Q: What chemical problem does this site on lanosterol 14-alpha demethylase pose for a binder?

A: Its helices and an adjoining loop mix acidic and basic side chains with a few nonpolar ones, so a binder must satisfy closely spaced charges of both signs while burying what greasy surface it can. All structures and outcomes here come from computer predictions, not measurements.

Q: The target sequence is: MLFGLLLAGQHTSSTTSAWMGFFLARDKTLQEKCYLEQKTVCGEHLPPLTYDQLKDLNLLDRCIKETLRLRPPIMTMMRMAKTPQTVAGYTIPPGHQVCVSPTVNQRLKDSWVERLDFNPDRYLQDNPASGEKFAYVPFGAGRHRCIGENFAYVQIKTIWSTMLRLYEFDLIDGYFPTVNYTTMIHTPENPVIRYKRRSK

The starting binder, a nanobody, is: EVQLVESGGGLVQAGGSLGLSCSASGLTFSNYVMGWYRQAPGKQREFVARISPDGKTDYADTVKGRFTISRDNAKNTVYLQMNSLKPEDTAVYYCSSYRINEPDYWGQGTLVTVSS

A model of the two together, with the target as the first chain:
């Protein structure tokens, strides 16, 4: 079980990095803000980031959180009812499977304003999901945000801080990938993107 | 290591004013959302005010128009100016900093007592 979780974690980081790249390529203003954030954190001449400075890339962190909202790595969580369970007036017999989808919770119109928009600024306010506790569950319920520093967050920030200081990214003729549903991990179909080296 | 140190708390008469400050170190202050929370005896800690890196402010309804949050990025300091104080404003006031929409770091707190 733990070995399988570690392997899924590596694929999750790679997949989340790919999706975030497409979201940033689609929003050039936001992409530029993520680039300029590095100058604020480590200086105008972009010296190498220290680990402490990497933690200060707060806009990039919000972009990762928003990527995970719209493209959670796990689509469905399944449990088997061991005893009769009553939900919304219906009794679920023992032996039946119960499914939860983070993709649904993270897009509910009753919880999220502009639910399909990629907007990392939503996390600068209190209660971005109208106070609903289970509205944001990309890895399931009960995750602690800041203290449980996710290994994936560190990997994605390292990748994208480096990529953004070296390159500018654009969509190819507006192409934003569809989701590959043939595996447990949400991957982009035909992931092609335009890039060019930044002028310094 | 991140450190947040509050100052300026004390005893004040109802209707009076008090200014709090919070000095921050160990973080890139200008890139953080900074905020103030308070905890009255027997109550849960509650949001008071926050200020984003670009200066946008947000206030709890109970303090709007009376409290003003501000920041000085050159001094790594966030301020809370509290005017028209009421006895129900009596609480320990905590400075906080955020990476995402909830606080990551907290100060030790400074006590504000508003006498009637």

Numbering runs sequentially along each chain, without an antibody scheme, and the reference is the best design so far. Is it true that the binder swap R99->G would leave binding unaffected?

A: No, predicted binding drops. In CDR3, R99 lies against target N58, close to the like charge of target K157. With glycine, no reliable pose emerges, suggesting that the side chain is useful despite that repulsion, or that glycine loosens the loop.

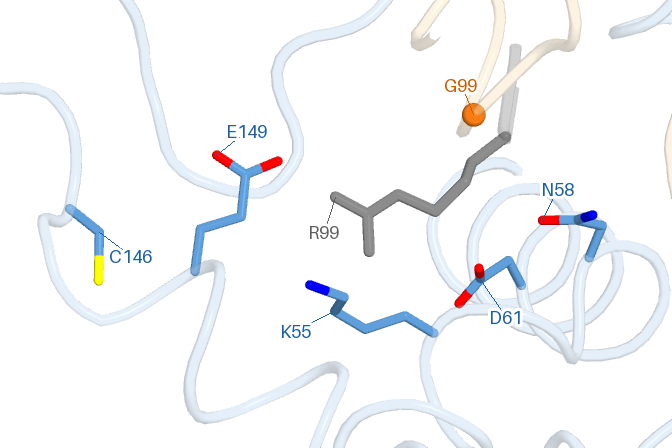
R99->G near target K55, N58 and D61, with the old side chain gray, the new one orange and target residues blue. Here and below, any dashes link polar atoms that lie close in one sampled model; only those that persist from model to model count as bonds in the text.

Q: True or false: a candidate with T28->D, Y98->L, I100->T and N101->T would outperform the reference.

A: False, it is predicted to underperform. Binder T28 hydrogen-bonds to target D56, I100 rests on target D61, K65 and Y123, and N101 pairs backbones with Y123; Y98 has no steady partner. The candidate has no dependable pose. An acid beside D56 or lost nonpolar bulk at 100 could be responsible, but the swaps cannot be separated.

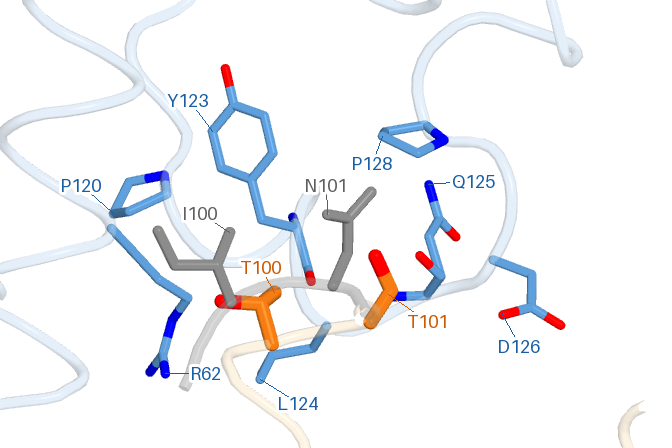
N101->T and I100->T, overlaid on the reference pose, near target R62, Y123 and P128.

Q: What would you expect from V33->K?

A: Weaker binding, probably. Binder V33, in CDR1, only grazes target L124, and with lysine the placement becomes uncertain. A long cation may suit that spot poorly, though so faint a contact explains little.

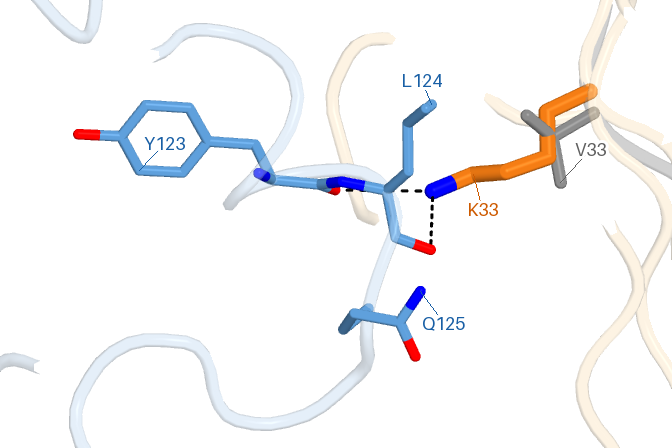
V33->K near target Y123, L124 and Q125.

Q: Does a candidate with K56->W, Y98->D, R99->G and I100->V gain or lose affinity?

A: It loses predicted affinity. Binder K56 and Y98 have no consistent contacts, while R99 and I100 sit against target N58 and D61 respectively. No convincing pose remains. R99->G already hurts alone, so the other swaps cannot be judged.

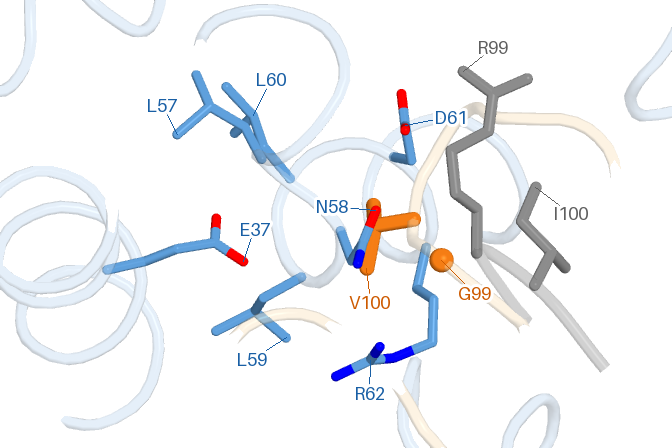
I100->V and R99->G, overlaid on the reference pose, near target N58, D61 and R62.

Q: Is it true that S30->G, Y32->T, R99->Y and E102->K together would leave binding unaffected?

A: No, modelled binding falls. Binder S30 merely brushes target T40, but Y32 hydrogen-bonds to target D56, R99 touches target N58, and E102 forms a salt bridge with target R145. The candidate finds no settled position. Shortening Y32 and reversing the charge at 102 are plausible costs, neither isolated.

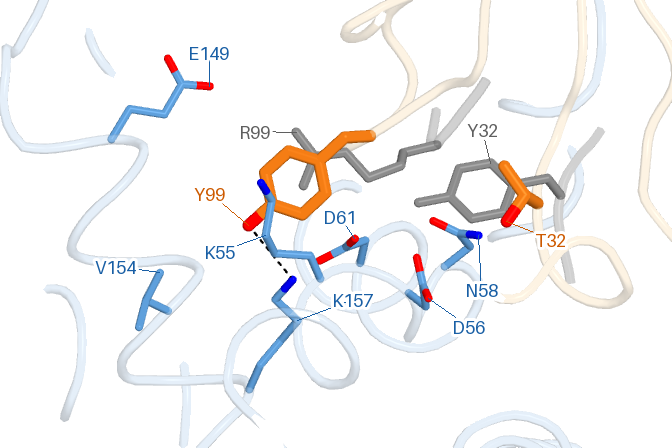
R99->Y and Y32->T near target D56, N58 and K157.

Q: True or false: T28->K would beat the reference.

A: False, it is expected to fall behind. Binder T28, in CDR1, nestles against target T40, V41 and D56, hydrogen-bonding to D56 through both backbone and side chain. Lysine yields no trustworthy pose. Although its charge complements D56, it probably cannot replace a short, well-placed hydroxyl.

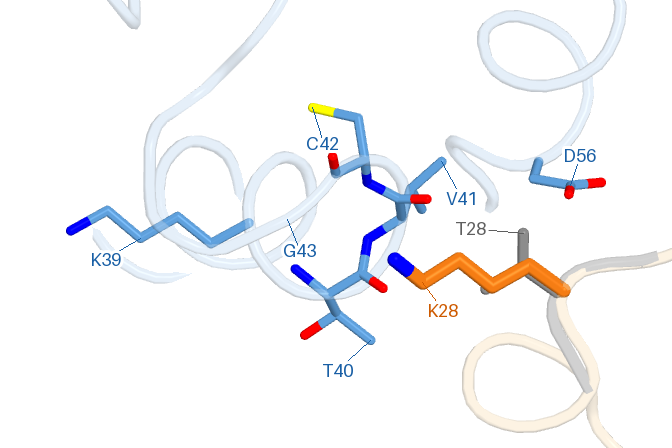
T28->K, overlaid on the reference pose, near target T40, V41 and D56.

Q: What would you expect from V33->G, S52->R, D54->E and R99->S?

A: Weaker binding, most likely. Binder S52 and D54, in CDR2, lack steady partners, V33 skims target L124, and R99 meets target N58. The resulting pose is unreliable. Shortening residue 99 may again matter, but the blame cannot be assigned.

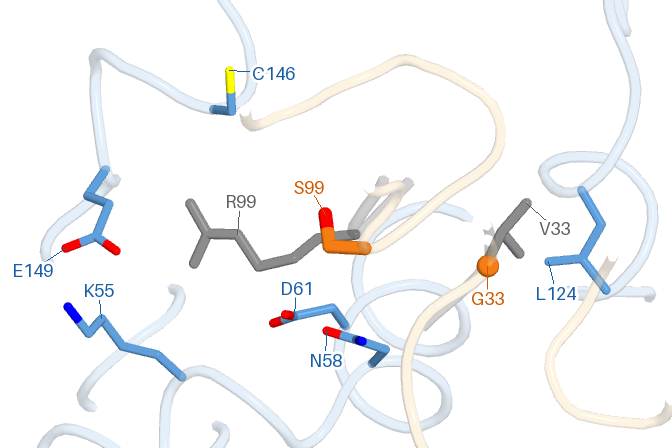
R99->S and V33->G near target N58, D61 and L124.

Q: Does R99->K gain or lose affinity?

A: It gains predicted affinity and becomes the reference. Like arginine, lysine touches target N58 and stays near K157, but it adds a salt bridge with D61 and hydrogen bonds to the K55 backbone and, through its own backbone, to R62. Elsewhere, binder Y32 reaches target N58, V33 settles on target L124, and Y37 hydrogen-bonds to target D126. The compact amine seems to fit where the broad guanidinium does not.

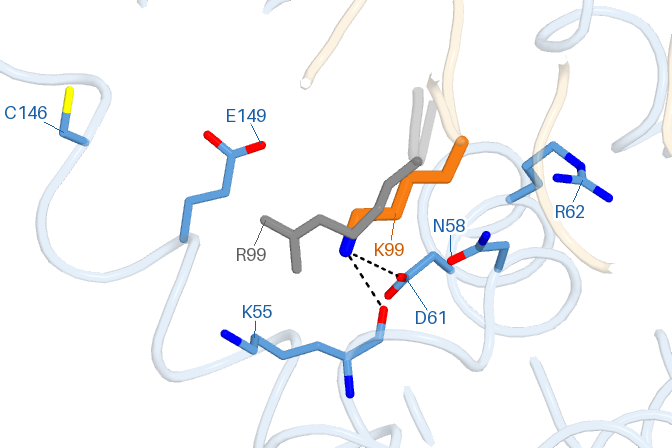
R99->K among target K55, N58, D61 and R62.

Q: Is it true that I100->L would leave binding unaffected?

A: No, computed binding rises, and this swap is kept too. Both side chains lie against target D61, R62 and K65, but leucine trades Y123 for Y153, and binder K99 gains a hydrogen bond to target N58. Branching farther from the backbone may fit this recess better, enough to outweigh lost contacts from binder V33, Y37 and R50 to target L124, D126 and Q125 respectively.

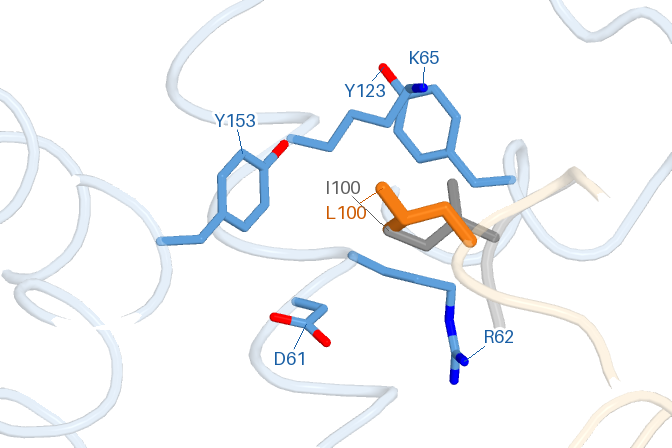
I100->L among target D61, R62, K65, Y123 and Y153.

Q: True or false: N31->T, V33->E, R50->K and D58->H together would outperform the reference.

A: True, by a wide predicted margin, and all four are carried forward. In CDR1, T31 gives up the asparagine's contact with target E37, keeps its bonds to the target's D56 backbone and N58, and adds a side-chain hydrogen bond to N58. E33 presses on target L124, which valine only grazed.

In CDR2, K50 exchanges arginine's salt bridge with target D126 for a hydrogen bond to the Q125 backbone. Binder D58 hardly reached target D126, whereas H58 lies along Q125 and D126, hydrogen-bonding to D126 and the L124 backbone. Replacing an acid near an acid plausibly helps, though no swap can take the credit alone. Binder Y32 also gains a bond to target K55, L100 gains one to target K65, and P53 meets target L124.

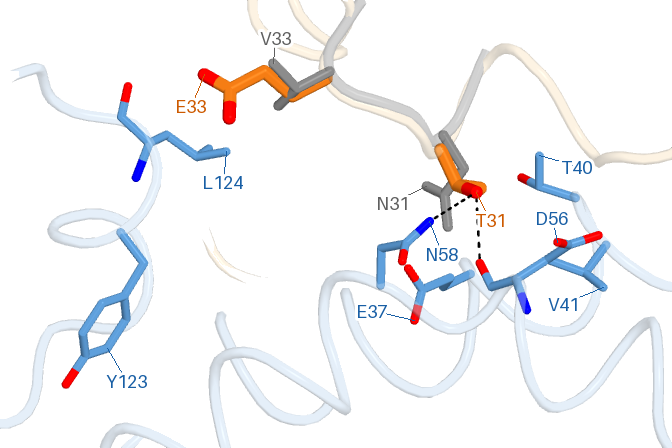
N31->T and V33->E near target E37, D56, N58 and L124.

Q: What would you expect from S52->K?

A: Much weaker binding, according to the prediction. Binder S52 just brushes target L124, and lysine makes fuller contact with it, so the contacts do not explain the loss. Perhaps a bulky charge is costly beside that leucine.

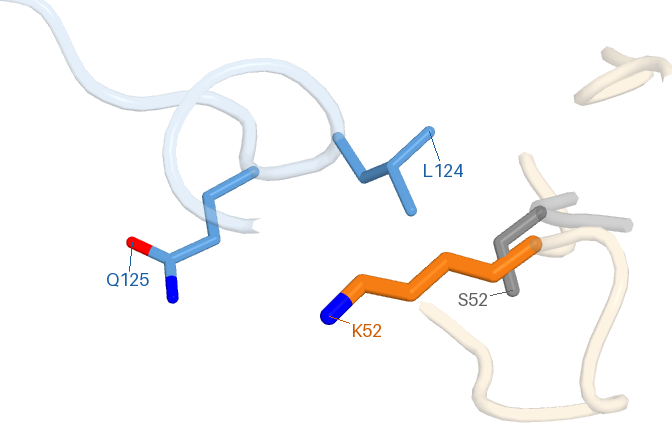
S52->K beside target L124 and Q125.

Q: Does L27->M gain or lose affinity?

A: Neither, in the model, so the reference stays. Either side chain at this CDR1 position only skims target D56, which probably leaves little to change.

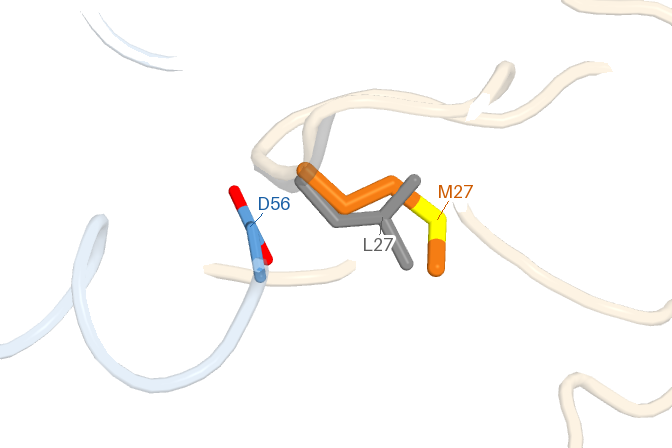
L27->M near target D56.

Q: Is it true that T31->P, Y32->I, S52->L and P53->L together would leave binding unaffected?

A: No, predicted binding drops sharply. Binder T31 and Y32 hydrogen-bond with the target's K55, D56 and N58 stretch, while P53 and, faintly, S52 touch target L124. No credible pose survives. Proline lacks a backbone NH and neither new CDR1 residue has a hydroxyl, so that network probably suffers, though the CDR2 swaps may contribute.

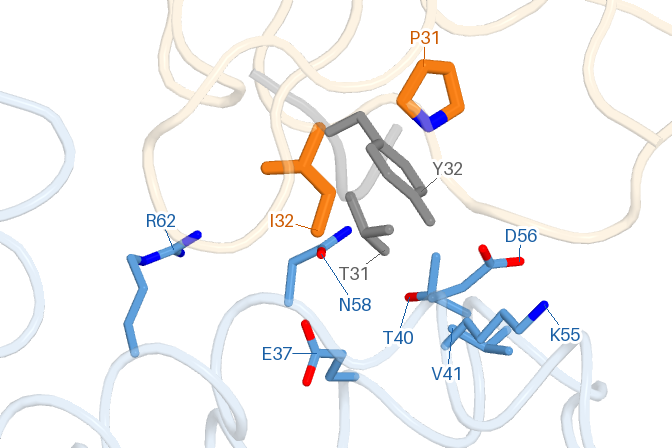
T31->P and Y32->I, overlaid on the reference pose, near target K55, D56 and N58.

Q: True or false: T28->M would outperform the reference.

A: False, it is computed to bind less well. Methionine keeps the contacts with target T40, V41 and D56 and the backbone hydrogen bond, but loses the side-chain bond to D56. As with lysine, the missing hydroxyl is the likely cost.

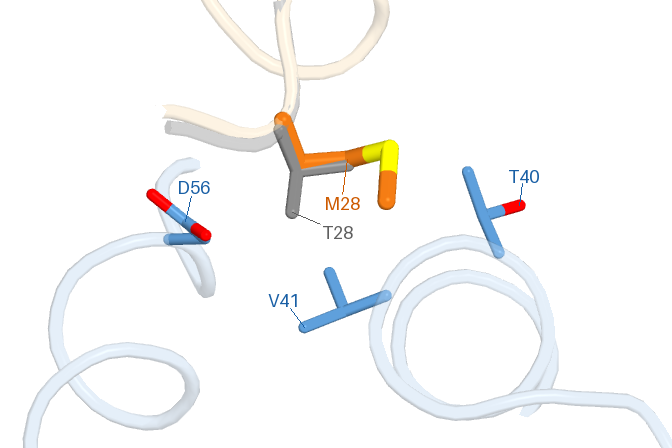
T28->M against target T40, V41 and D56.

Q: What would you expect from N101->T?

A: Roughly unchanged predicted binding, so the swap is not kept. Both residues rest on target Y123, and binder L100 loses its backbone bond to target K65 with little apparent effect.

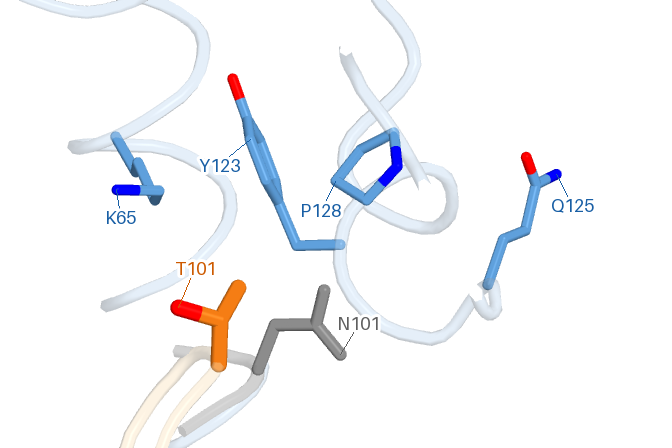
N101->T near target K65 and Y123.

Q: Which design comes out best overall?

A: The one carrying N31->T, V33->E, R50->K, D58->H, R99->K and I100->L. Its modelled interface is confident, and it is predicted to bind far better than the start.

Its sequence is: EVQLVESGGGLVQAGGSLGLSCSASGLTFSTYEMGWYRQAPGKQREFVAKISPDGKTHYADTVKGRFTISRDNAKNTVYLQMNSLKPEDTAVYYCSSYKLNEPDYWGQGTLVTVSS

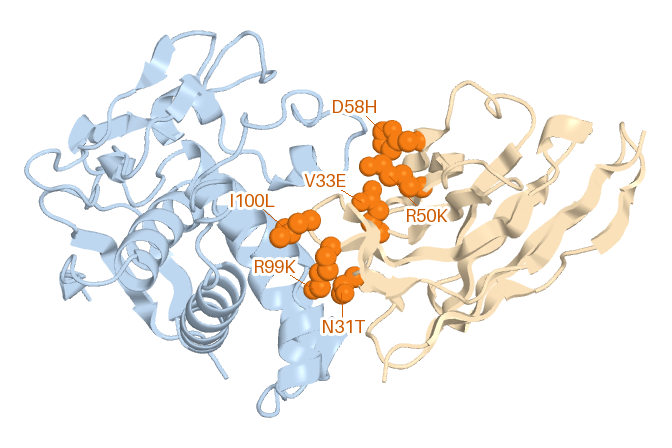
The whole final complex, with the target pale blue, the binder pale orange and side chains that differ from the start as orange spheres.

Q: What does this target want from a binder?

A: The predictions favor hydroxyl-bearing CDR1 residues, T28, T31 and Y32, hydrogen-bonding to the target's K55, D56 and N58. In CDR3, they favor lysine at 99 to pair with target D61, and leucine at 100 against target R62, K65 and Y153. Along target L124 to D126, they favor binder E33, K50 and H58, supported only as a group with T31, where K50 and H58 supply hydrogen bonds and E33 joins P53 against the leucine.

Binder positions 27 and 101 tolerate the modest swaps tried. The predictions argue against long replacements for T28, glycine at 99, and lysine at 33 or 52, where a positive charge would sit beside target L124.